Shaping a nanobody against ribosomal protein uL5

The starting design is a 118-residue nanobody, modelled with all three CDR loops and part of its framework resting against the large ribosomal subunit protein uL5 of Drosophila melanogaster.

Target: MAAVTKKIKRDPAKNPMRDLHIRKLCLNICVGESGDRLTRAAKVLEQLTGQQPVFSKARYTVRSFGIRRNEKIAVHCTVRGAKAEEILERGLKVREYELRRENFSSTGNFGFGIQEHIDLGIKYDPSIGIYGLDFYVVLGRPGYNVNHRKRKSGTVGFQHRLTKEDAMKWFQQKYDGIILNTKK

Starting nanobody: EVQLVESGGGLVQPGGSLTLSCAASGFTVSSYEMAWYRQAPGKKRELVAAIFPSGNTLYMDSVKGRFTISRDNAKNSVYLQMNSLRAEDTAVYYCARDNRDTDEYDSWGQGTLVTVSS

This is the structural model for those sequences.
């Protein structure tokens, strides 16, 4: 029967996940068309990040060529440092700090969406409207970057590789995050 | 195990409507970019519509205004409402899930045939 294994580990000094940090936060708004709506979506990202966003086509896949050339239908921004941490926490708060196992990639990153950008604490502006926002978080280890100057054949790289479980543990420990059961 | 099952295809007259369904199991549809593709005889498979975790949507130009992609997270399903159908919409329609790691769609259903003819 179940020895109910509680996961509770509260000793930060024994947790290697404390070394993980946000390398970058990618924010994307796909509006599906060029023109005024895309321009307004760009203003949302500029207001949120303080950075000039980049316009792009929809994501290209090797299995699809249906996207028109030259048409820009999305806007995105990459944020680093303290600003990235601030914006990520605002987005996680909208998700009530709850993610599913599927939100995490096999390479130790994770992503999620929010339906209304105003939930990040941005004042509603009727001239801009309301936009959904997709987050993608890339994690990294500070020690790996310090060791970049010393190149070693492959073995050290495997030790520094992030896994899905690493990212999930980091999320749970840093934010007291909840990973929901995905059985449905 | 990831599984996608399309349904709702059939024979319909021009101007008619159909609703396609994609029932998903083994994952949560709201956590992934999900898409509808179609393939007509002698043509390449082409993107019809996509829905992102944020709820944002994307449509190919020829279906914009006529088709609507949506999802129902409680039923773990994705839908394609097709209105004002035309002969050129005749195709096998496929539901697909985005691969988080490779920027490729990694799971496809078996497809459901839509035939638009008078």
């Amino acid at each position: 029967m179940a020895a109910v294994t509680k996961k509770i580990k509260r000793d930060p000094a024994k947790n290697p996940m404390r070394d993980l940090h946000i390398r970058k936060l990618c924010l994307n708004i796909c509006v599906g068309e060029s023109g005024d709506r895309l321009t307004r979506a760009a203003k949302v990202l500029e207001q949120l990040t303080g950075q000039q966003p980049v316009f792009s086509k929809a994501r290209y896949t090797v299995r699809s060529f249906g996207i028109r050339r030259n048409e820009k239908i999305a806007v995105h921004c990459t944020v680093r440092g303290a600003k990235a941490e601030e914006i990520l926490e605002r987005g996680l708060k909208v998700r009530e700090y709850e993610l599913r196992r599927e939100n995490f990639s096999s390479t130790g990153n994770f992503g999620f969406g929010i339906q209304e950008h105003i939930d990040l604490g941005i004042k509603y502006d009727p001239s801009i409207g309301i936009y959904g926002l997709d987050f993608y978080v890339v994690l990294g280890r500070p020690g790996y970057n310090v060791n970049h100057r010393k190149r070693k054949s492959g073995t050290v790289g495997f030790q520094h590789r992030l896994t899905k479980e690493d990212a999930m543990k980091w999320f749970q420990q840093k934010y007291d995050g909840i990973i929901l059961n995905t059985k449905k | 195990e990831v599984q996608l099952v399309e349904s709702g295809g059939g024979l319909v007259q021009p101007g008619g409507s159909l609703t396609l369904s994609c029932a998903a199991s083994g994952f949560t549809v709201s956590s992934y970019e999900m898409a509808w593709y179609r393939q007509a005889p002698g043509k390449k498979r082409e993107l019809v519509a996509a829905i992102f975790p944020s709820g944002n949507t994307l449509y190919m130009d020829s279906v914009k205004g006529r088709f609507t992609i949506s999802r129902d997270n409680a039923k773990n399903s994705v839908y394609l409402q097709m209105n004002s159908l035309r002969a050129e919409d005749t195709a096998v329609y496929y539901c697909a899930r985005d691969n988080r790691d490779t920027d490729e769609y990694d799971s496809w259903g078996q497809g459901t045939l839509v035939t638009v003819s008078s």

Numbering runs sequentially along each chain, with no antibody scheme. The binder's CDR1 lies against target Arg100 and Glu102, while CDR2 meets target Cys30 and Gly132 to Asp134. Binder Glu33, Asp98 and Asp103 form salt bridges with target Arg59. Every structure and effect on binding here comes from computation, not experiment. Each mutant is built from and compared with the template, the best design so far.

Do E33L, P53K, D98Y and Y105F together weaken or strengthen the binder's grip? They greatly weaken the predicted grip. No reliable binding position emerges. Removing the salt bridges from binder Glu33 and Asp98 to target Arg59 may contribute, but no single replacement can be blamed.

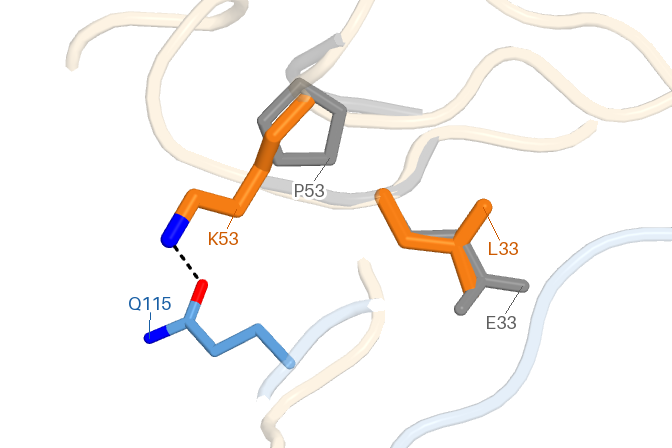
P53K and E33L near target Gln115, with the old binder laid onto the new pose, old side chains in gray, new ones in orange and the target in blue. The close-ups each come from a single predicted structure, whose polar contacts are dashed; some don't hold up in repeat predictions, and the text doesn't count them.

True or false: N56R strengthens binding to the target. False; predicted binding gets much weaker. Binder Asn56 hydrogen-bonds to the backbone of target Gly132, whereas the mutant cannot be placed with confidence. A long, charged arginine probably cannot reproduce that close fit.

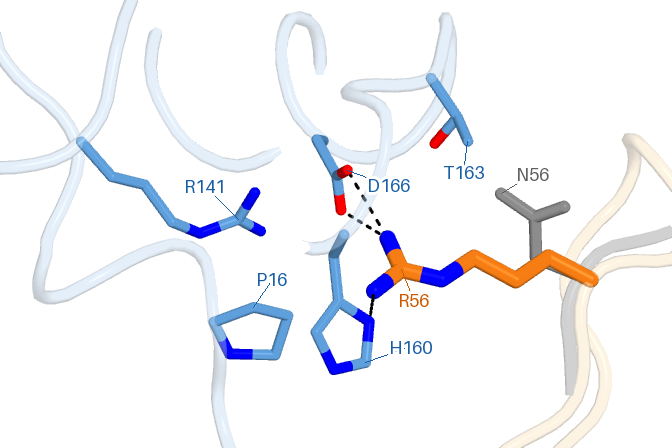
N56R with target Pro16, Arg141, His160 and Asp166, the old binder laid onto the new pose.

Would you expect S31Y, S54W, N56Q and L58Y to destabilise the complex? Yes, the modelled complex is greatly destabilised. In the template, binder Ser54 hydrogen-bonds to target Asp134, and binder Asn56 to target Gly132. The mutant has no dependable pose, perhaps because larger side chains crowd this snug patch.

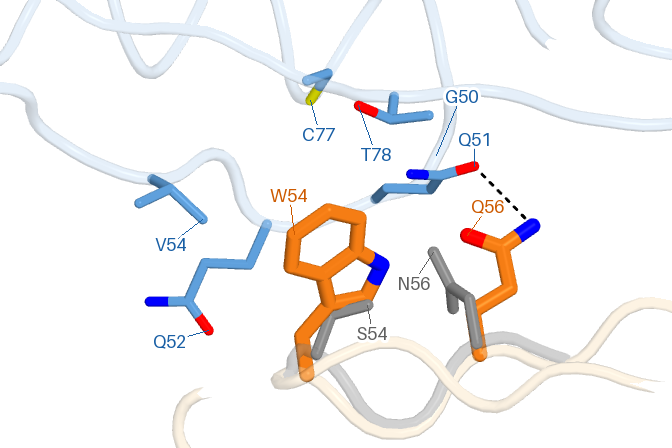
S54W and N56Q with target Gln51, Gln52 and Cys77, the old binder laid onto the new pose.

True or false: D98F would boost the binder's affinity. True, predicted affinity goes up. Binder residue 98 trades its salt bridge with target Arg59 for packing against the same residue. An aromatic ring can lie along an arginine, and with other binder acids nearby, this charge may be dispensable. The mutant becomes the template.

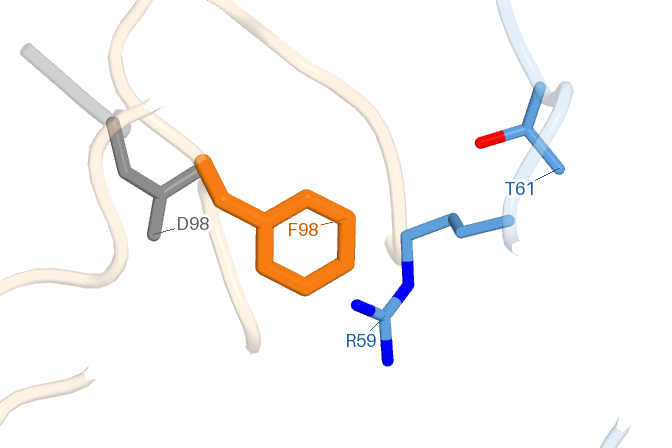
D98F beside target Arg59 and Thr61.

Do S31Q, E104Q and Y105Q loosen or tighten the grip? They tighten it in the model. Binder Ser31 only grazes the target, while Gln31 reaches far enough to hydrogen-bond to target Arg95 and Asn103. Binder Gln104 and Gln105 make no lasting contact, although that does not exclude an indirect contribution. All three replacements are carried forward.

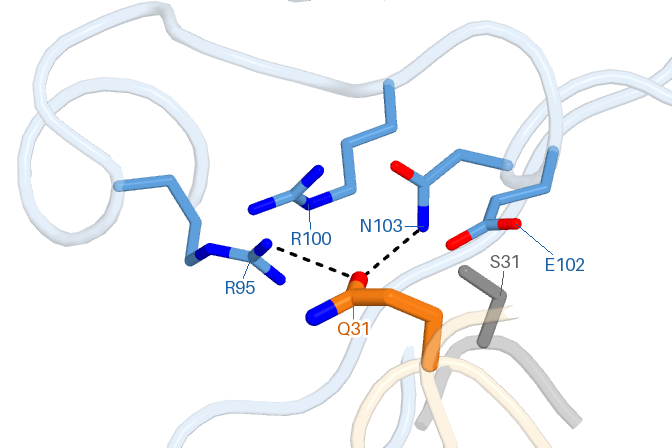
S31Q among target Arg95, Arg100, Glu102 and Asn103.

True or false: Q31S, L58A, R100K and Q104E strengthen binding. False; computed binding is essentially unchanged. The hydrogen bonds of binder Gln31 disappear, and binder Ala58 scarcely reaches target Cys30, where leucine rested. Binder Lys100 gains hydrogen bonds with target Glu102 and Tyr136, so gains may offset losses. The template stays.

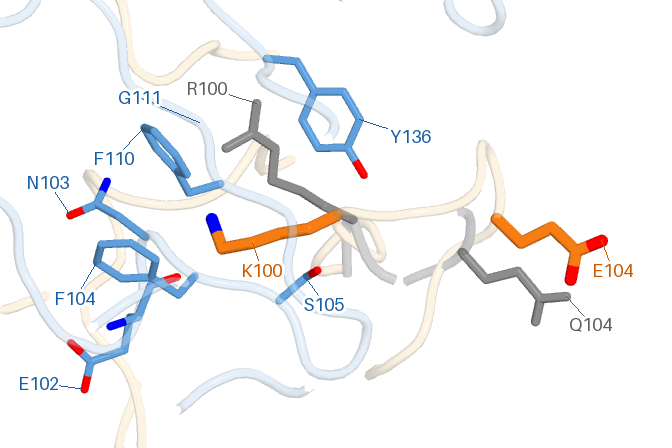
R100K and Q104E, with target Glu102, Asn103, Ser105 and Tyr136.

Would you expect Q31S alone to destabilise the complex? No, predicted stability stays about the same. Serine gives up the hydrogen bonds to target Arg95 and Asn103 at no evident cost, which suggests that they do not account for the earlier gain. The template keeps Gln31.

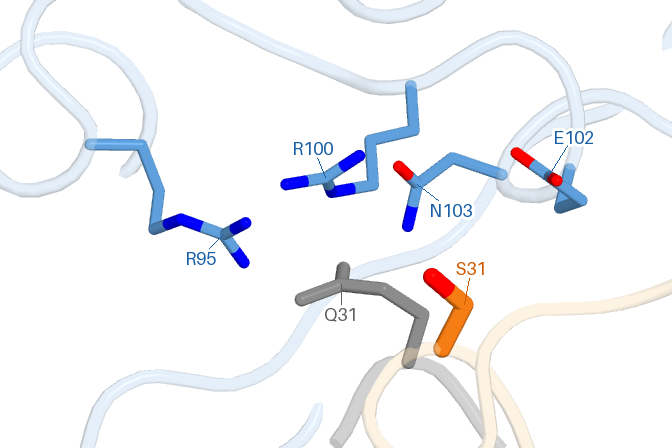
Q31S near target Arg95, Arg100, Glu102 and Asn103.

True or false: N56S would raise affinity. False; predicted affinity falls sharply. Binder Asn56 hydrogen-bonds to the backbone of target Cys30 and Gly132, and with serine the binder's placement becomes uncertain. Since both a shorter and a longer side chain fare badly, this spot seems to need asparagine's particular reach and amide group.

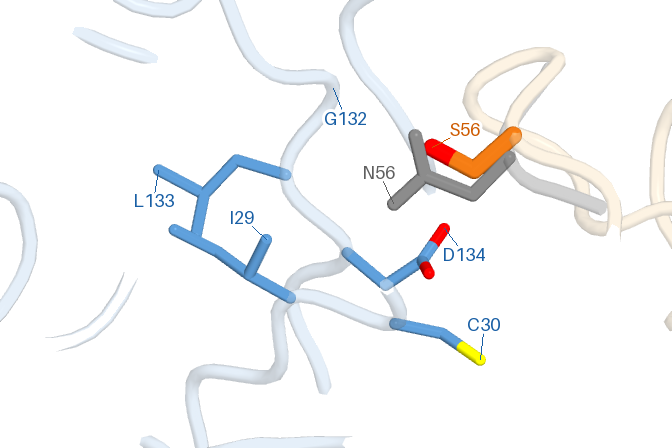
N56S beside target Cys30, Gly132 and Asp134.

Does R100L weaken or strengthen the grip? It weakens the computed grip considerably. Like the arginine, binder Leu100 lies against target Tyr136, and it adds contact with target Phe104 and Ser105. Elsewhere, binder Thr28 loses a hydrogen bond to target Glu102, and binder Phe98 leaves target Tyr60. The cost may come from these wider shifts.

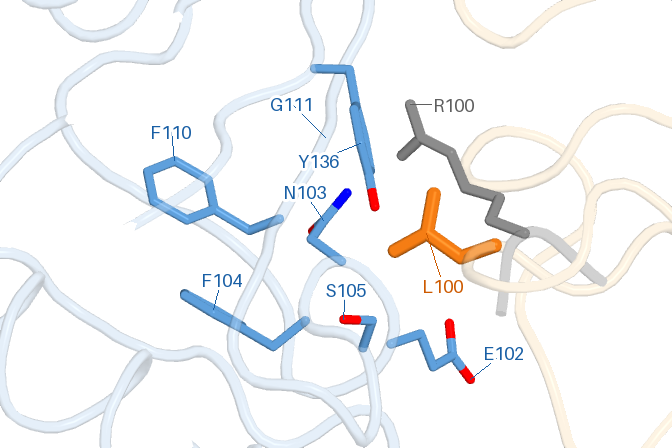
R100L beside target Phe104, Ser105 and Tyr136.

True or false: F27Y, F98Y and D101R strengthen binding. False; modelled binding is far weaker. In the template, binder Phe98 rests against target Arg59 and Tyr60, and binder Asp101 hydrogen-bonds to target Ser105. Reversing that aspartate's charge is a plausible cause, but the mutant offers no trustworthy structure to check.

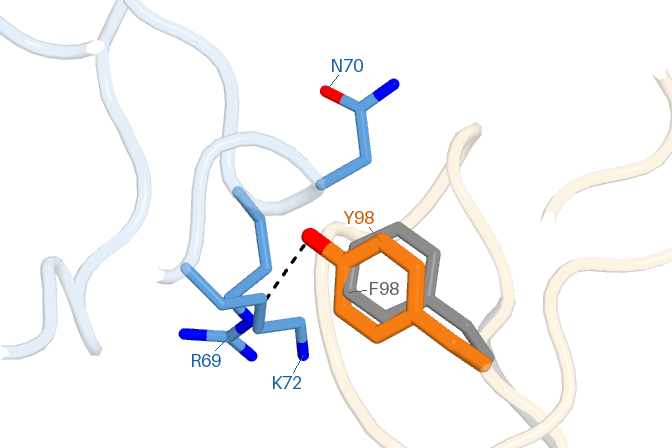
F98Y with target Arg69, Asn70 and Lys72, the old binder laid onto the new pose.

Would you expect R100G to destabilise the complex? Yes, severe destabilisation is predicted. Glycine removes the side chain that leans on target Tyr136, and no convincing pose remains. Lost packing and a floppier CDR3 could both contribute.

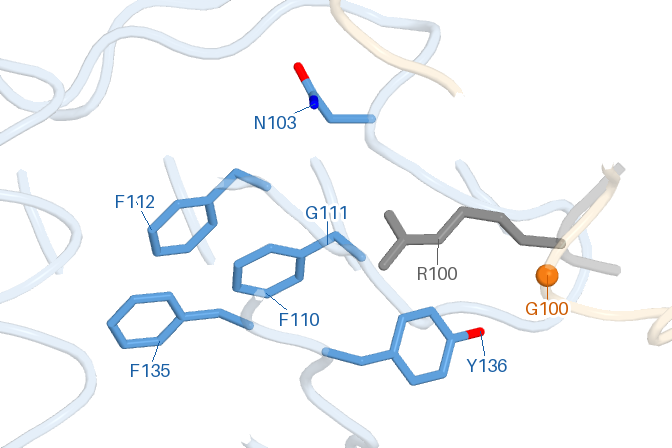
R100G with target Asn103, Phe110, Phe112 and Tyr136.

True or false: Q31S, Y32R, R100L and Q105F would boost affinity. True, computed affinity rises. Binder Arg32 keeps tyrosine's contact with target Glu102 and adds a hydrogen bond to its backbone. Binder Phe105 meets target Tyr60, where glutamine had no steady partner. Binder Leu100 sits against target Ser105, while binder Ser31 still touches target Glu102. Since R100L alone is unfavorable and Q31S neutral, Y32R, Q105F or both probably make the difference. This mutant is the new template.

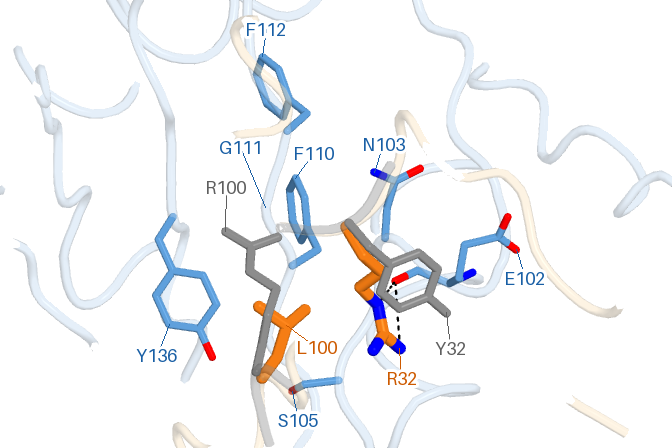
R100L and Y32R with target Glu102, Ser105 and Tyr136.

Do R32Y, L100Q and Q104E weaken or strengthen the grip? They weaken the predicted grip. Binder Tyr32 keeps arginine's contacts with target Glu102, and binder Glu104 has no steady partner. Binder residue 100 shifts from target Ser105 to Tyr136, while binder Asp101 loses packing with target Ser105 and a hydrogen bond to the backbone of target Ser106. That loosening may explain the decline.

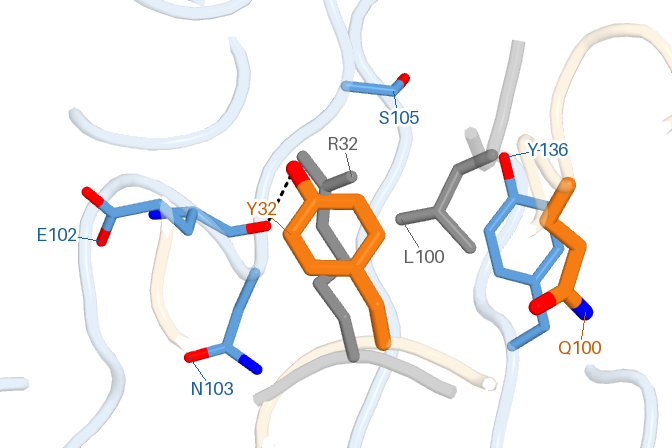
L100Q and R32Y with target Glu102, Ser105 and Tyr136.

True or false: T28R, S54N, F98I and D101Y strengthen binding. False; binding is predicted to be much weaker. The template's Thr28, Ser54 and Asp101 hydrogen-bond to separate patches, around target Glu102, Asp134 and Ser106 respectively, and its Phe98 contacts target Tyr60. Disturbing them all leaves no credible pose, and their effects cannot be separated.

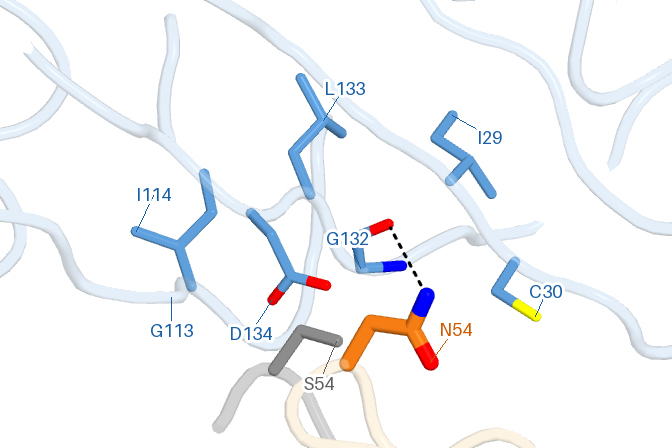
S54N near target Gly113, Gly132, Leu133 and Asp134.

Would you expect D103L to destabilise the complex? No, the modelled complex is stabilised. Binder residue 103 gives up its salt bridge with target Arg59 to lie against target Tyr136, and the backbone of binder Leu100 gains a hydrogen bond to that tyrosine. Covering the ring with a nonpolar side chain appears to be worth more than the charge pair. Leu103 joins the template.

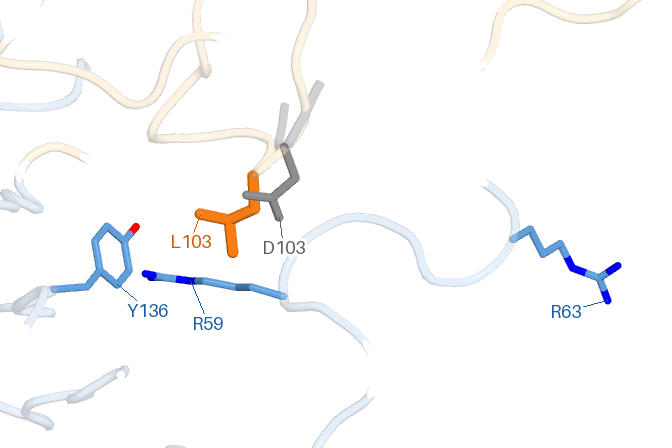
D103L with target Arg59, Arg63 and Tyr136.

True or false: F52Y, N56I, T57W and L100Y would increase affinity. False; predicted affinity drops steeply. The mutant cannot be positioned reliably. Isoleucine cannot make the side-chain hydrogen bonds of binder Asn56 to target Cys30 and Gly132, which fits the earlier results there, though the added aromatic bulk may also hurt.

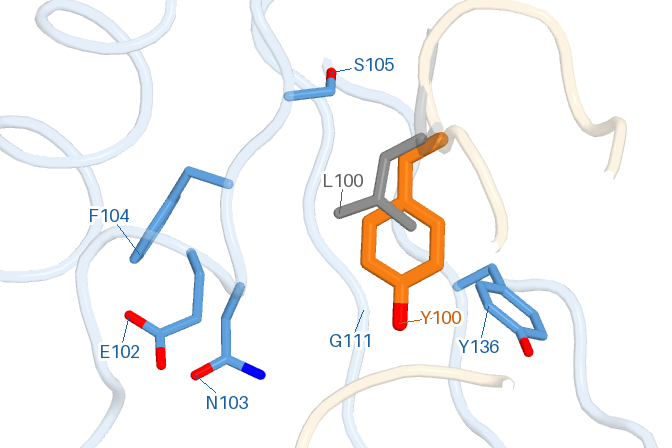
L100Y near target Phe104, Ser105 and Tyr136.

Do R32Y, F98Y, L100K and L103D loosen or tighten the grip? They loosen it, according to the prediction. The binder adopts a different pose: its Asp103 forms salt bridges with target Arg23 and Arg80, its Tyr98 touches target Gly81, and its Tyr32 and Lys100 find no steady partners. These contacts apparently do not repay those given up at target Tyr60, Glu102 and Tyr136.

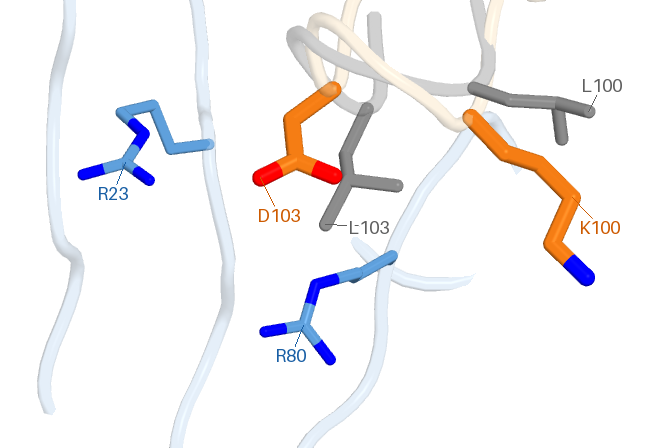
L103D and L100K with target Arg23 and Arg80, the old binder laid onto the new pose.

True or false: T28N strengthens binding. False; predicted binding stays about level. Asparagine, also small and polar, rests against target Arg100 as threonine does. New framework contacts with target Val62, Ser64 and Phe65 bring no clear benefit, and the template keeps Thr28.

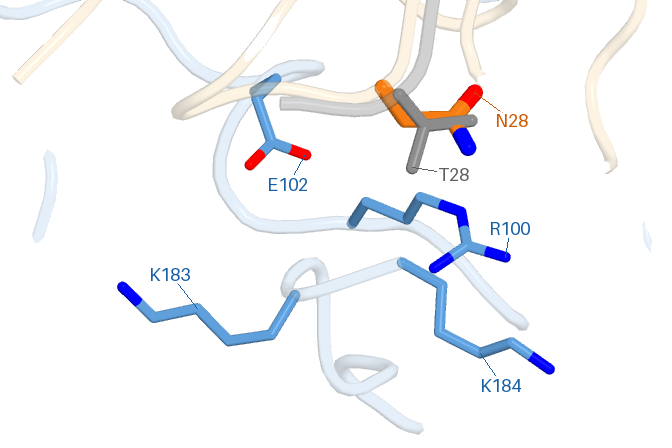
T28N near target Arg100, Glu102, Lys183 and Lys184.

The best design overall is the template obtained with D103L. It differs from the start by Y32R, D98F, R100L, D103L, E104Q and Y105F, and it is predicted to bind far better, with a confidently modelled interface.

Final nanobody: EVQLVESGGGLVQPGGSLTLSCAASGFTVSSREMAWYRQAPGKKRELVAAIFPSGNTLYMDSVKGRFTISRDNAKNSVYLQMNSLRAEDTAVYYCARFNLDTLQFDSWGQGTLVTVSS

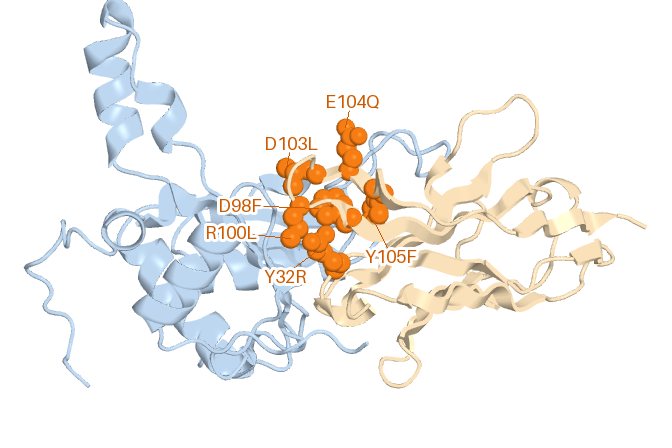
The whole final complex, with the target pale blue, the binder pale orange and side chains that differ from the start as orange spheres.

For this target, the predictions favor a binder that keeps its compact polar anchors. Binder Asn56, bonded to the backbone of target Cys30 and Gly132, has the strongest support. Binder Ser54 at target Asp134 and binder Asp101 along target Ser105 to Thr107 also look worth keeping, although they are only ever replaced in combination.

Around those anchors, the predictions favor nonpolar CDR3 side chains: binder Phe98 and Phe105 against target Tyr60, and binder Leu100 and Leu103 against target Tyr136. Binder Glu33 retains the salt bridge to target Arg59, and binder Arg32 bonds to the backbone of target Glu102. D98F and D103L each help as single replacements, whereas Leu100 is favored only in company. Binder positions 28 and 31 tolerate modest polar exchanges.

The predictions argue against replacing binder Asn56, loading CDR2 with bulky side chains, or swapping binder Arg100 for glycine or leucine with no supporting change.